The target is a bacterial HTH hxlR-type domain-containing protein.

Target sequence: MPHRNAFHKDEGKCRATRAVLDRLGDKWSFTIVSCLCQGPLRFNEIRRGIGVISQRMLTLTLRGLERDGLVVRTVYPTVPPGVEYALTELGHSLLKPMVGLVEWAYEHQDQVHTARNRFDEKSKRSSAPAVGITHGRRN

Starting minibinder sequence: MNRYLRVPKILFFEFVVPEVKDEKELKEVFKNFMELFRLNARRALRKARHKPKKERKKLKKKIKKLIKEMRKLLRILRREQRRRDRRRRRRRR

Modelled complex:
Amino acid sequence: MPHRNAFHKDEGKCRATRAVLDRLGDKWSFTIVSCLCQGPLRFNEIRRGIGVISQRMLTLTLRGLERDGLVVRTVYPTVPPGVEYALTELGHSLLKPMVGLVEWAYEHQDQVHTARNRFDEKSKRSSAPAVGITHGRRN
Amino acid sequence: MNRYLRVPKILFFEFVVPEVKDEKELKEVFKNFMELFRLNARRALRKARHKPKKERKKLKKKIKKLIKEMRKLLRILRREQRRRDRRRRRRRR
């Protein structure tokens, strides 16, 4: 049992954990999941609702979400055929941690922005080395 | 419940709006986003139909508040986008 537990954590579970964390860093995955949070949508409903996402990027992202078991694609025998995307039960379970991360980032965005601006201003002053002579010490 | 409706607002203004190229696209993208947001809001209210009347009224109020907030923010962003559009035109000469 210890080796089996280590196998799940070290090989399978760690890689699955990284895949989920990489998904969280993906630009469109959270936006797509948030679109689906209240029920299924057709491809063009998602694409129009986001607006700026390309058809190719939406296709690739939905395939990744489907591969990870977060989204399911259903084809209905209509004319023309209807295709809908929905969150799976696993996909719904991701909403709570996703909401927490998004809310944290939103609540702290001014602090992060201020820190970034301070860093960028320091980098600009440091980027003029041609005239930069060491100053004397001070008292 | 209503927390899941607030996240689409945050993600739209943080990830979608910065990708917009001009004010015309900003208006179109917002219109389409609002259609989807309203659909999801109706679905959330339908799922809450078995809840106490006070909870349903609270959800309706929060949805209205979110819509009002998004419209106010859009007005600001449209003004900013118009300024950026004017600067871009001057640079092309």

Every structure here is a computed model, and every binding outcome is a prediction rather than a measurement.

What is the binding outcome of Lys47Ser in the binder? No meaningful shift is predicted. Lys47, on helix 2, hydrogen-bonds to the backbone of target Gln38, while the shorter serine makes no lasting contact. Elsewhere, binder Arg3 gains a salt bridge with target Glu103, so the lost bond may be either dispensable or offset. The starting design remains the parent, the best design so far and the basis for the next variant.

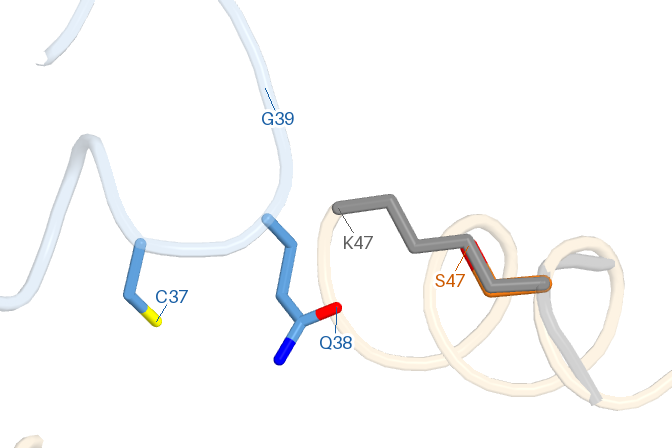
Lys47Ser beside target Cys37, Gln38 and Gly39, with the old side chain in gray, the new one in orange and target residues in blue. Only one of the repeated predictions is pictured each time, with dashes for its possible hydrogen bonds; the text counts only contacts that most of the models share.

Do Leu11Asn, Asn32Arg, Leu36Arg and Lys47Glu together make this a weaker binder? Yes, much weaker by prediction, and the variant cannot be placed reliably on the target. In the parent, Leu11 on helix 1 rests against target Phe30 and Val102. On helix 2, Leu36 meets target Cys35, Leu41 and Gly49, and Asn32 hydrogen-bonds to target Arg48. Polar replacements for the leucines could spoil hydrophobic packing, and an arginine at 32 could repel that target arginine, but the effects cannot be separated.

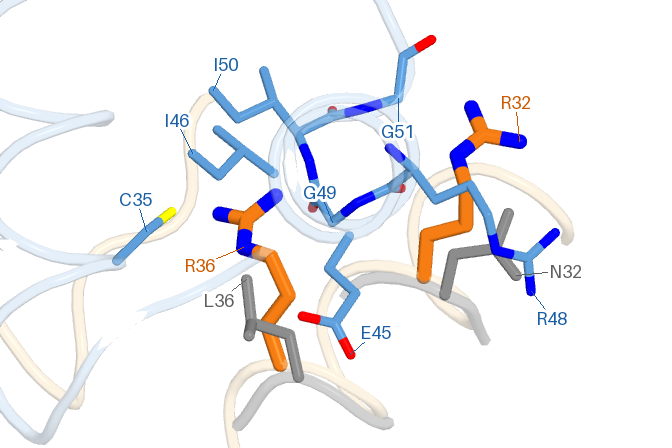
Leu36Arg and Asn32Arg laid onto the parent's pose, near target Cys35, Glu45, Arg48 and Gly49.

Can you predict the consequence of Arg3Ile for target engagement? Weaker engagement is expected. Arg3, on helix 1, only grazes target Val99 and Glu103, and isoleucine holds no contact at all. The binder shifts: its Ile10 gains a backbone hydrogen bond with target Gln38 and its Phe12 meets target Phe30 and Ser34, but its Tyr4 leaves target Leu95 and Val99, and its Val7 also leaves Val99. The new contacts apparently do not repay the lost packing.

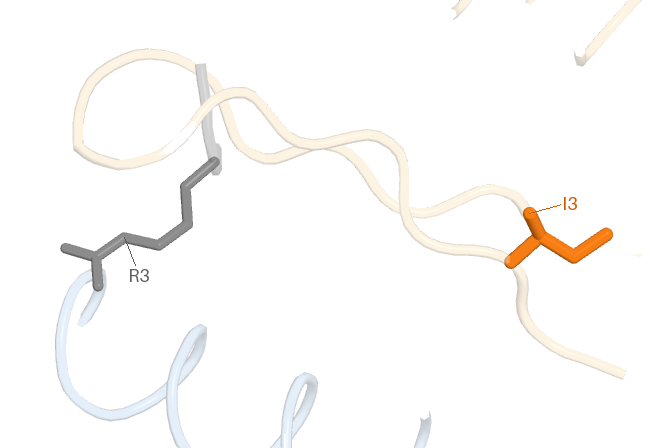
Arg3Ile, with the parent laid onto the new pose and no target residue near enough to draw.

Do Tyr4Leu, Leu5Gln, Val7Thr and Ala44Ser affect how the binder binds? They seem to: predicted binding weakens sharply, and no dependable binding arrangement emerges. The parent's Tyr4 lies against target Leu95 and Val99, and its Val7 against Val99, while its Leu5 and Ala44 just brush target Gln38. Added polarity on helix 1 may suit this hydrophobic surface poorly, though no single mutation can be blamed.

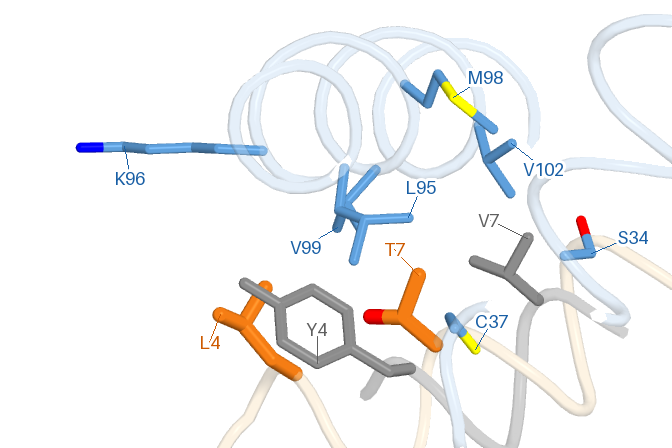
Tyr4Leu and Val7Thr near target Cys37, Leu95, Val99 and Val102.

What happens to binding with Arg43Gln? The prediction is a reduction. From helix 2, Arg43 lies along the target's Gln38, Gly39 and Pro40 loop, hydrogen-bonding to the backbone of Gly39 and Pro40. Glutamine keeps the bond to Pro40 but loses its packing there and the bond to Gly39. Binder Arg3, Leu5 and Leu39 pick up contacts without making up the difference, which suggests that arginine's reach and hydrogen-bond donors suit this loop.

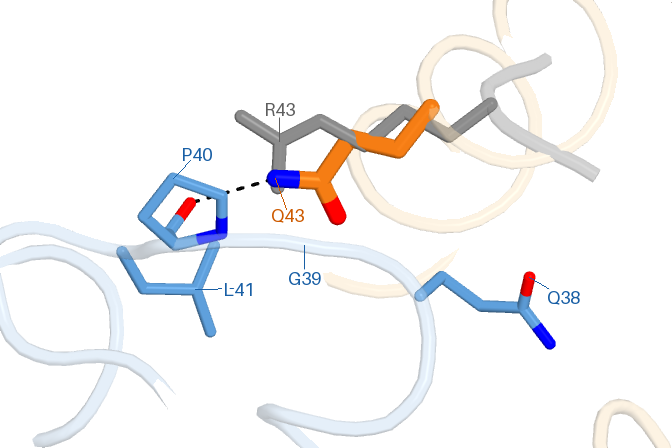
Arg43Gln beside target Gln38, Gly39, Pro40 and Leu41.

Does Val16Phe weaken the binder's hold on the target? Yes, the modeled hold is far weaker, with no trustworthy placement of the binder. Val16, on helix 1, fits against target Ile50 and Val52. Phenylalanine is also hydrophobic but considerably larger, so the likely problem is a lack of room for its ring.

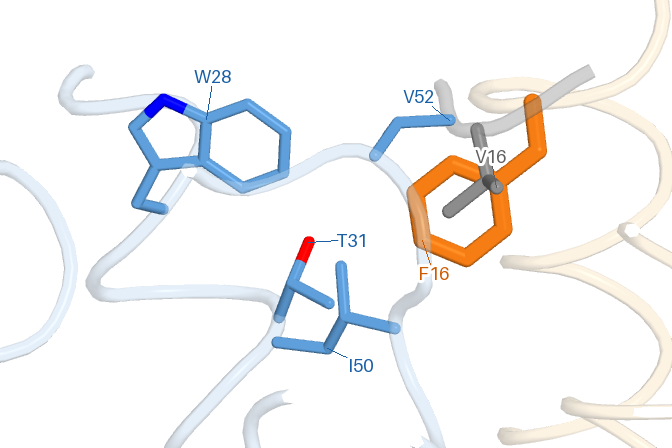
Val16Phe with target Trp28, Thr31, Ile50 and Val52.

What would you expect Glu19Trp to do to target engagement? Engagement is predicted to weaken. Glu19, on helix 1, touches target Lys27 and Val52 and forms a salt bridge with the lysine. Tryptophan touches the same residues but has no charge to pair. Extra bulk seems a poor substitute for that salt bridge.

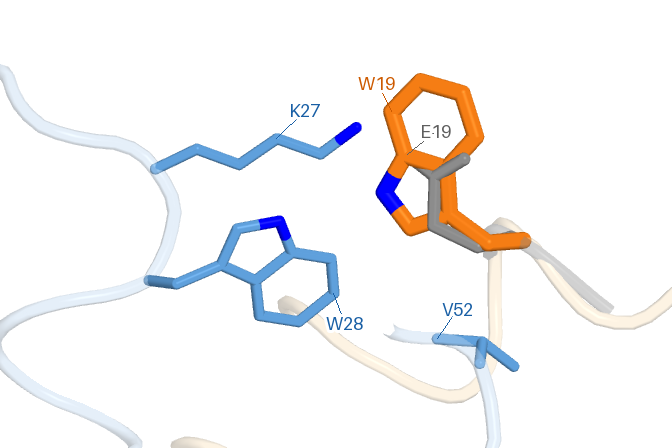
Glu19Trp near target Lys27, Trp28 and Val52.

Can you tell whether Arg6Lys affects binding? It doesn't appear to in the prediction. Arg6, on helix 1, forms a salt bridge with target Glu103, which lysine scarcely reaches. Keeping a positive charge nearby may be enough, or this particular bridge may contribute little. The parent is still the starting design.

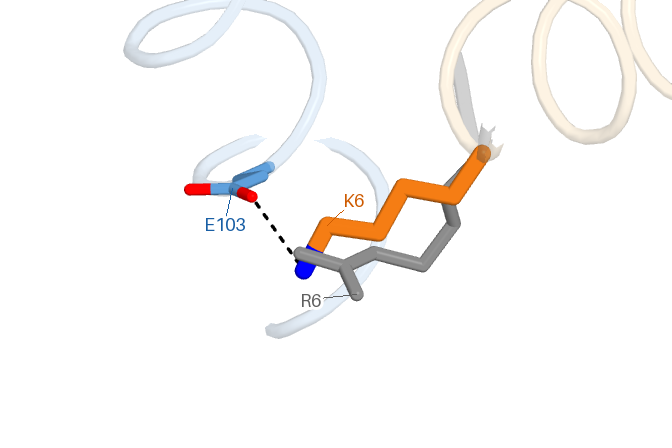
Arg6Lys beside target Glu103.

What is the binding outcome of Arg3Leu, Tyr4Gln, Val20Thr and Arg43Asn together? A large predicted reduction. Binder Gln4 keeps contact with target Leu95 and hydrogen-bonds to target Gln38, but no longer covers target Val99. Binder Asn43 touches only Gln38, giving up the backbone bonds to target Gly39 and Pro40. The salt bridge from binder Glu35 to target Arg48 also disappears, while binder positions 3 and 20 stay at the fringe. Several of these losses could contribute.

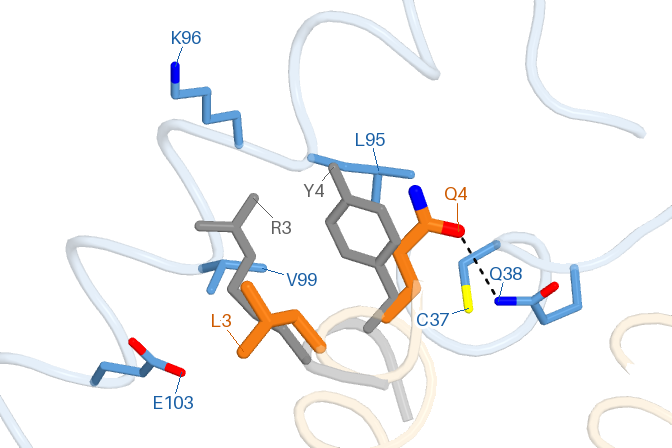
Tyr4Gln and Arg3Leu near target Gln38, Leu95, Val99 and Glu103.

Does Tyr4Leu alone make this a weaker binder? No, it is predicted to make a stronger one. Leucine keeps tyrosine's contacts with target Leu95 and Val99 and adds target Cys37. Next door on helix 1, binder Arg3 settles against target Glu103 and forms a salt bridge. A smaller, wholly nonpolar side chain seems to fit this patch better. The earlier combination containing Tyr4Leu therefore probably suffers from its other mutations or from how they combine. This variant becomes the parent.

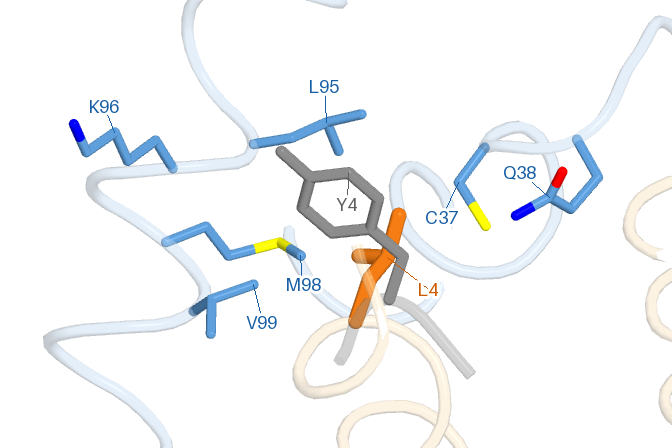
Tyr4Leu among target Cys37, Leu95, Met98 and Val99.

What consequence would you predict for Leu39Tyr? Probably no change in modeled engagement. Leu39, on helix 2, makes only glancing contact with target Leu41, whereas the larger tyrosine rests against it. The fuller contact brings no evident benefit, for reasons the contacts do not show, and the mutation is not kept.

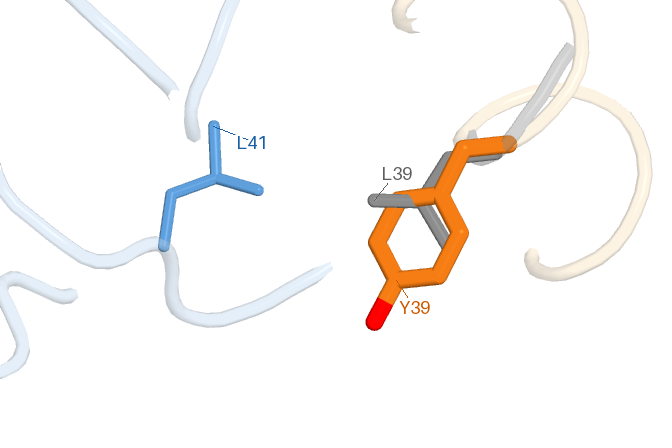
Leu39Tyr beside target Leu41.

Do Arg3Lys, Glu35Ala, Arg43Ser and Ala44Ser alter binding? They seem to: computed binding weakens greatly. Binder Lys3 preserves arginine's contacts, and binder Ser44 adds a hydrogen bond to target Gln38. However, alanine at 35 loses the salt bridge with target Arg48, and serine at 43 loses the backbone bonds to target Gly39 and Pro40.

Unmutated binder residues change too: Leu4 leaves target Val99, Asn40 loses its bond to the backbone of target Cys35, and Asn32 bonds to the backbone of target Arg48 instead of its side chain. Shortening the charged side chains on helix 2 plausibly loosens the wider interface, although neither change is tested alone.

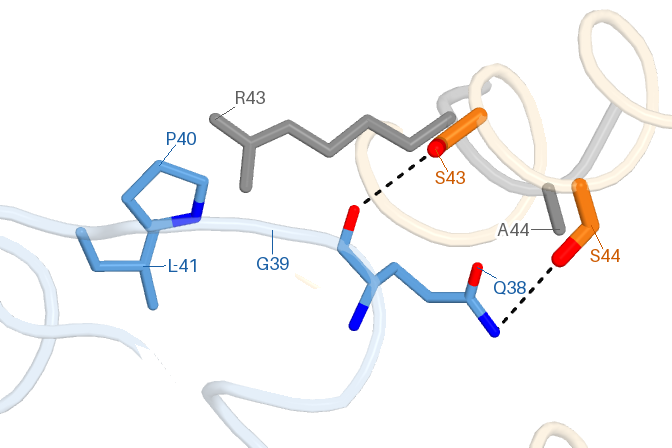
Arg43Ser and Ala44Ser near target Gln38, Gly39, Pro40 and Leu41.

How does binding fare with Met1Gly, Pro8Met, Lys21Glu and Arg38Lys? An improvement is predicted. In the parent, Pro8 on helix 1 hardly reaches target Ser34, while methionine lies against both Ser34 and Cys35. Binder Asn40 gains a bond to the backbone of target Gln38, and binder Arg3 loses its packing against target Glu103 but keeps the salt bridge. Binder position 1 remains peripheral, and positions 21 and 38 have no stable target contact before or after. Met8 is a plausible contributor, but this variant does not isolate it. All four mutations join Tyr4Leu in the new parent.

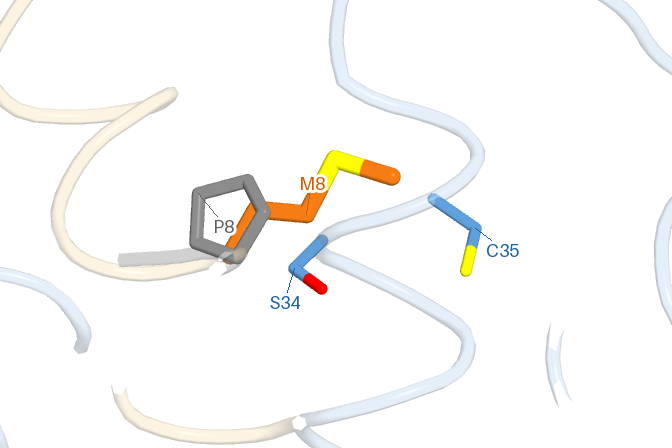
Pro8Met beside target Ser34 and Cys35.

Is the binder weaker with Arg3Gln, Ile10Val, Phe33Asn and Glu35Gln? Yes, weaker in the prediction. The neutral glutamines at 3 and 35 give up salt bridges with target Glu103 and Arg48, respectively, and binder Asn32 loses its hydrogen bond to Arg48. Binder Val10 still meets target Val102 and Tyr106, and binder Asn33 bonds to the backbone of target Gly49, which phenylalanine only skims. Lost charge pairing is a reasonable explanation, though the other mutations may also matter.

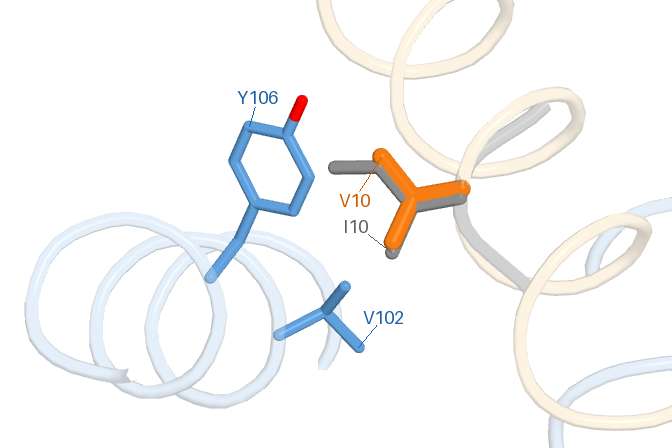
Ile10Val with target Val102 and Tyr106.

Can you predict what Met8Pro does to target engagement? Much weaker engagement is expected. Methionine's contacts with target Ser34 and Cys35 vanish, and proline offers no steady replacement. Binder Leu4 also loses target Cys37, and binder Asn40 loses its bond to the backbone of target Gln38. This single reversal isolates position 8 and supports Met8 as important to the parent. Methionine probably helps through its reach, and perhaps through helix geometry, since proline lacks the backbone NH used in helical hydrogen bonding. Met8 stays.

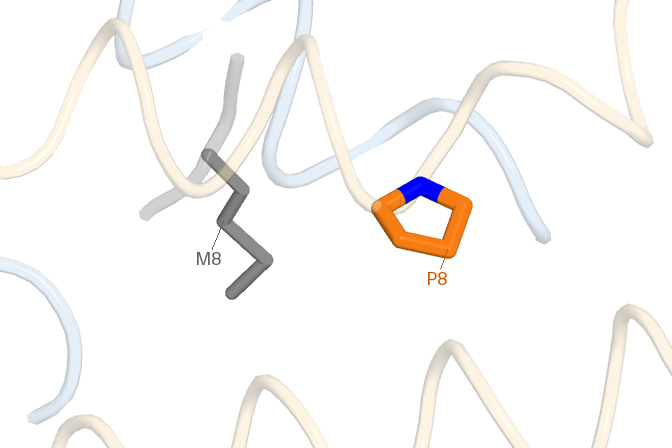
Met8Pro, with the parent laid onto the new pose and no target residue close enough to show.

Does Lys61Arg affect how the binder binds the target? Judging by the prediction, it doesn't. Position 61 is on helix 3, and neither side chain is in sustained contact with the target. A swap that preserves charge away from the interface has little obvious means of changing it. The parent is retained.

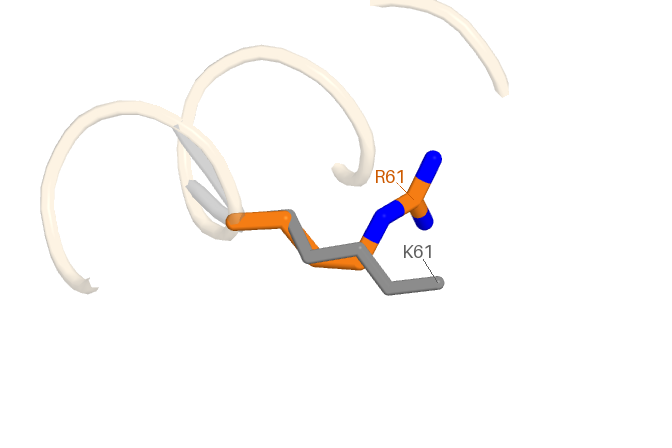
Lys61Arg, with no target residue within drawing range.

What is the binding outcome of Arg6Phe, Val7Asn, Leu11Met and Leu36Phe? A large reduction is predicted, and the binder's position on the target becomes uncertain. In the parent, Arg6 pairs with target Glu103, Val7 meets target Val99 and Val102, Leu11 meets target Phe30 and Val102, and Leu36 sits against target Cys35, Leu41 and Gly49. The variant removes a charge, puts an amide on a hydrophobic patch and reshapes both leucine sites. Any of these could be costly, and none is carried forward.

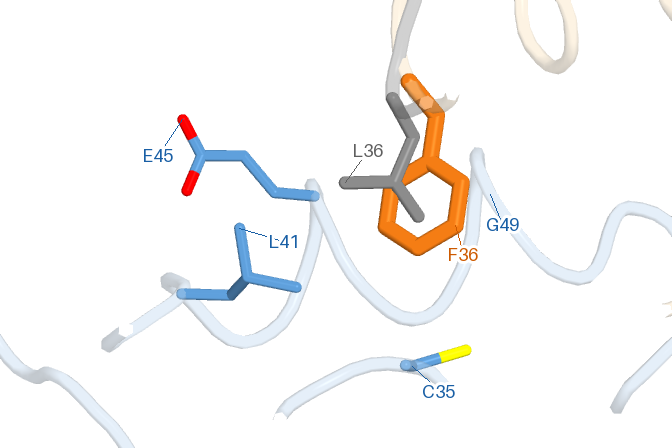
Leu36Phe near target Cys35, Leu41, Glu45 and Gly49.

The best design overall carries Met1Gly, Tyr4Leu, Pro8Met, Lys21Glu and Arg38Lys. It is predicted to bind far better than the starting design, and its interface is modeled with confidence.

Final sequence: GNRLLRVMKILFFEFVVPEVEDEKELKEVFKNFMELFKLNARRALRKARHKPKKERKKLKKKIKKLIKEMRKLLRILRREQRRRDRRRRRRRR

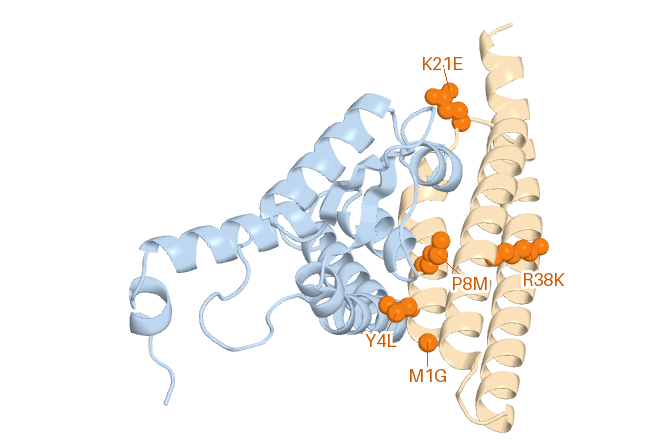
The whole final complex, with the target in pale blue, the binder in pale orange and side chains that differ from the start as orange spheres.

Against this target, the predictions favor a nonpolar face on binder helix 1 with side chains of suitable size. The clearest preferences are leucine at 4, against target Cys37, Leu95 and Val99, and methionine at 8, against target Ser34 and Cys35. Binder Val7, Ile10 and Leu11 extend this face over target Phe30, Val99, Val102 and Tyr106, though they are changed only in combinations. Farther along, the models prefer a compact valine at 16 beside target Ile50 and Val52, and glutamate at 19 to pair with target Lys27. Positive residues at 3 and 6 face target Glu103, with lysine tolerated at 6.

On helix 2, the predictions favor arginine at 43 to reach the backbone of target Gly39 and Pro40, with binder Asn40 bonding nearby. Combined variants also suggest keeping binder Leu36 for packing, and binder Asn32 and Glu35 as polar and acidic partners for target Arg48. Binder positions 39, 47 and 61 accept the single substitutions tried. The changes to avoid, by these predictions, are proline at 8, a bulky ring at 16 or 19, isoleucine at 3, a shorter side chain at 43, and combinations that make the hydrophobic contacts polar or strip away the salt bridges.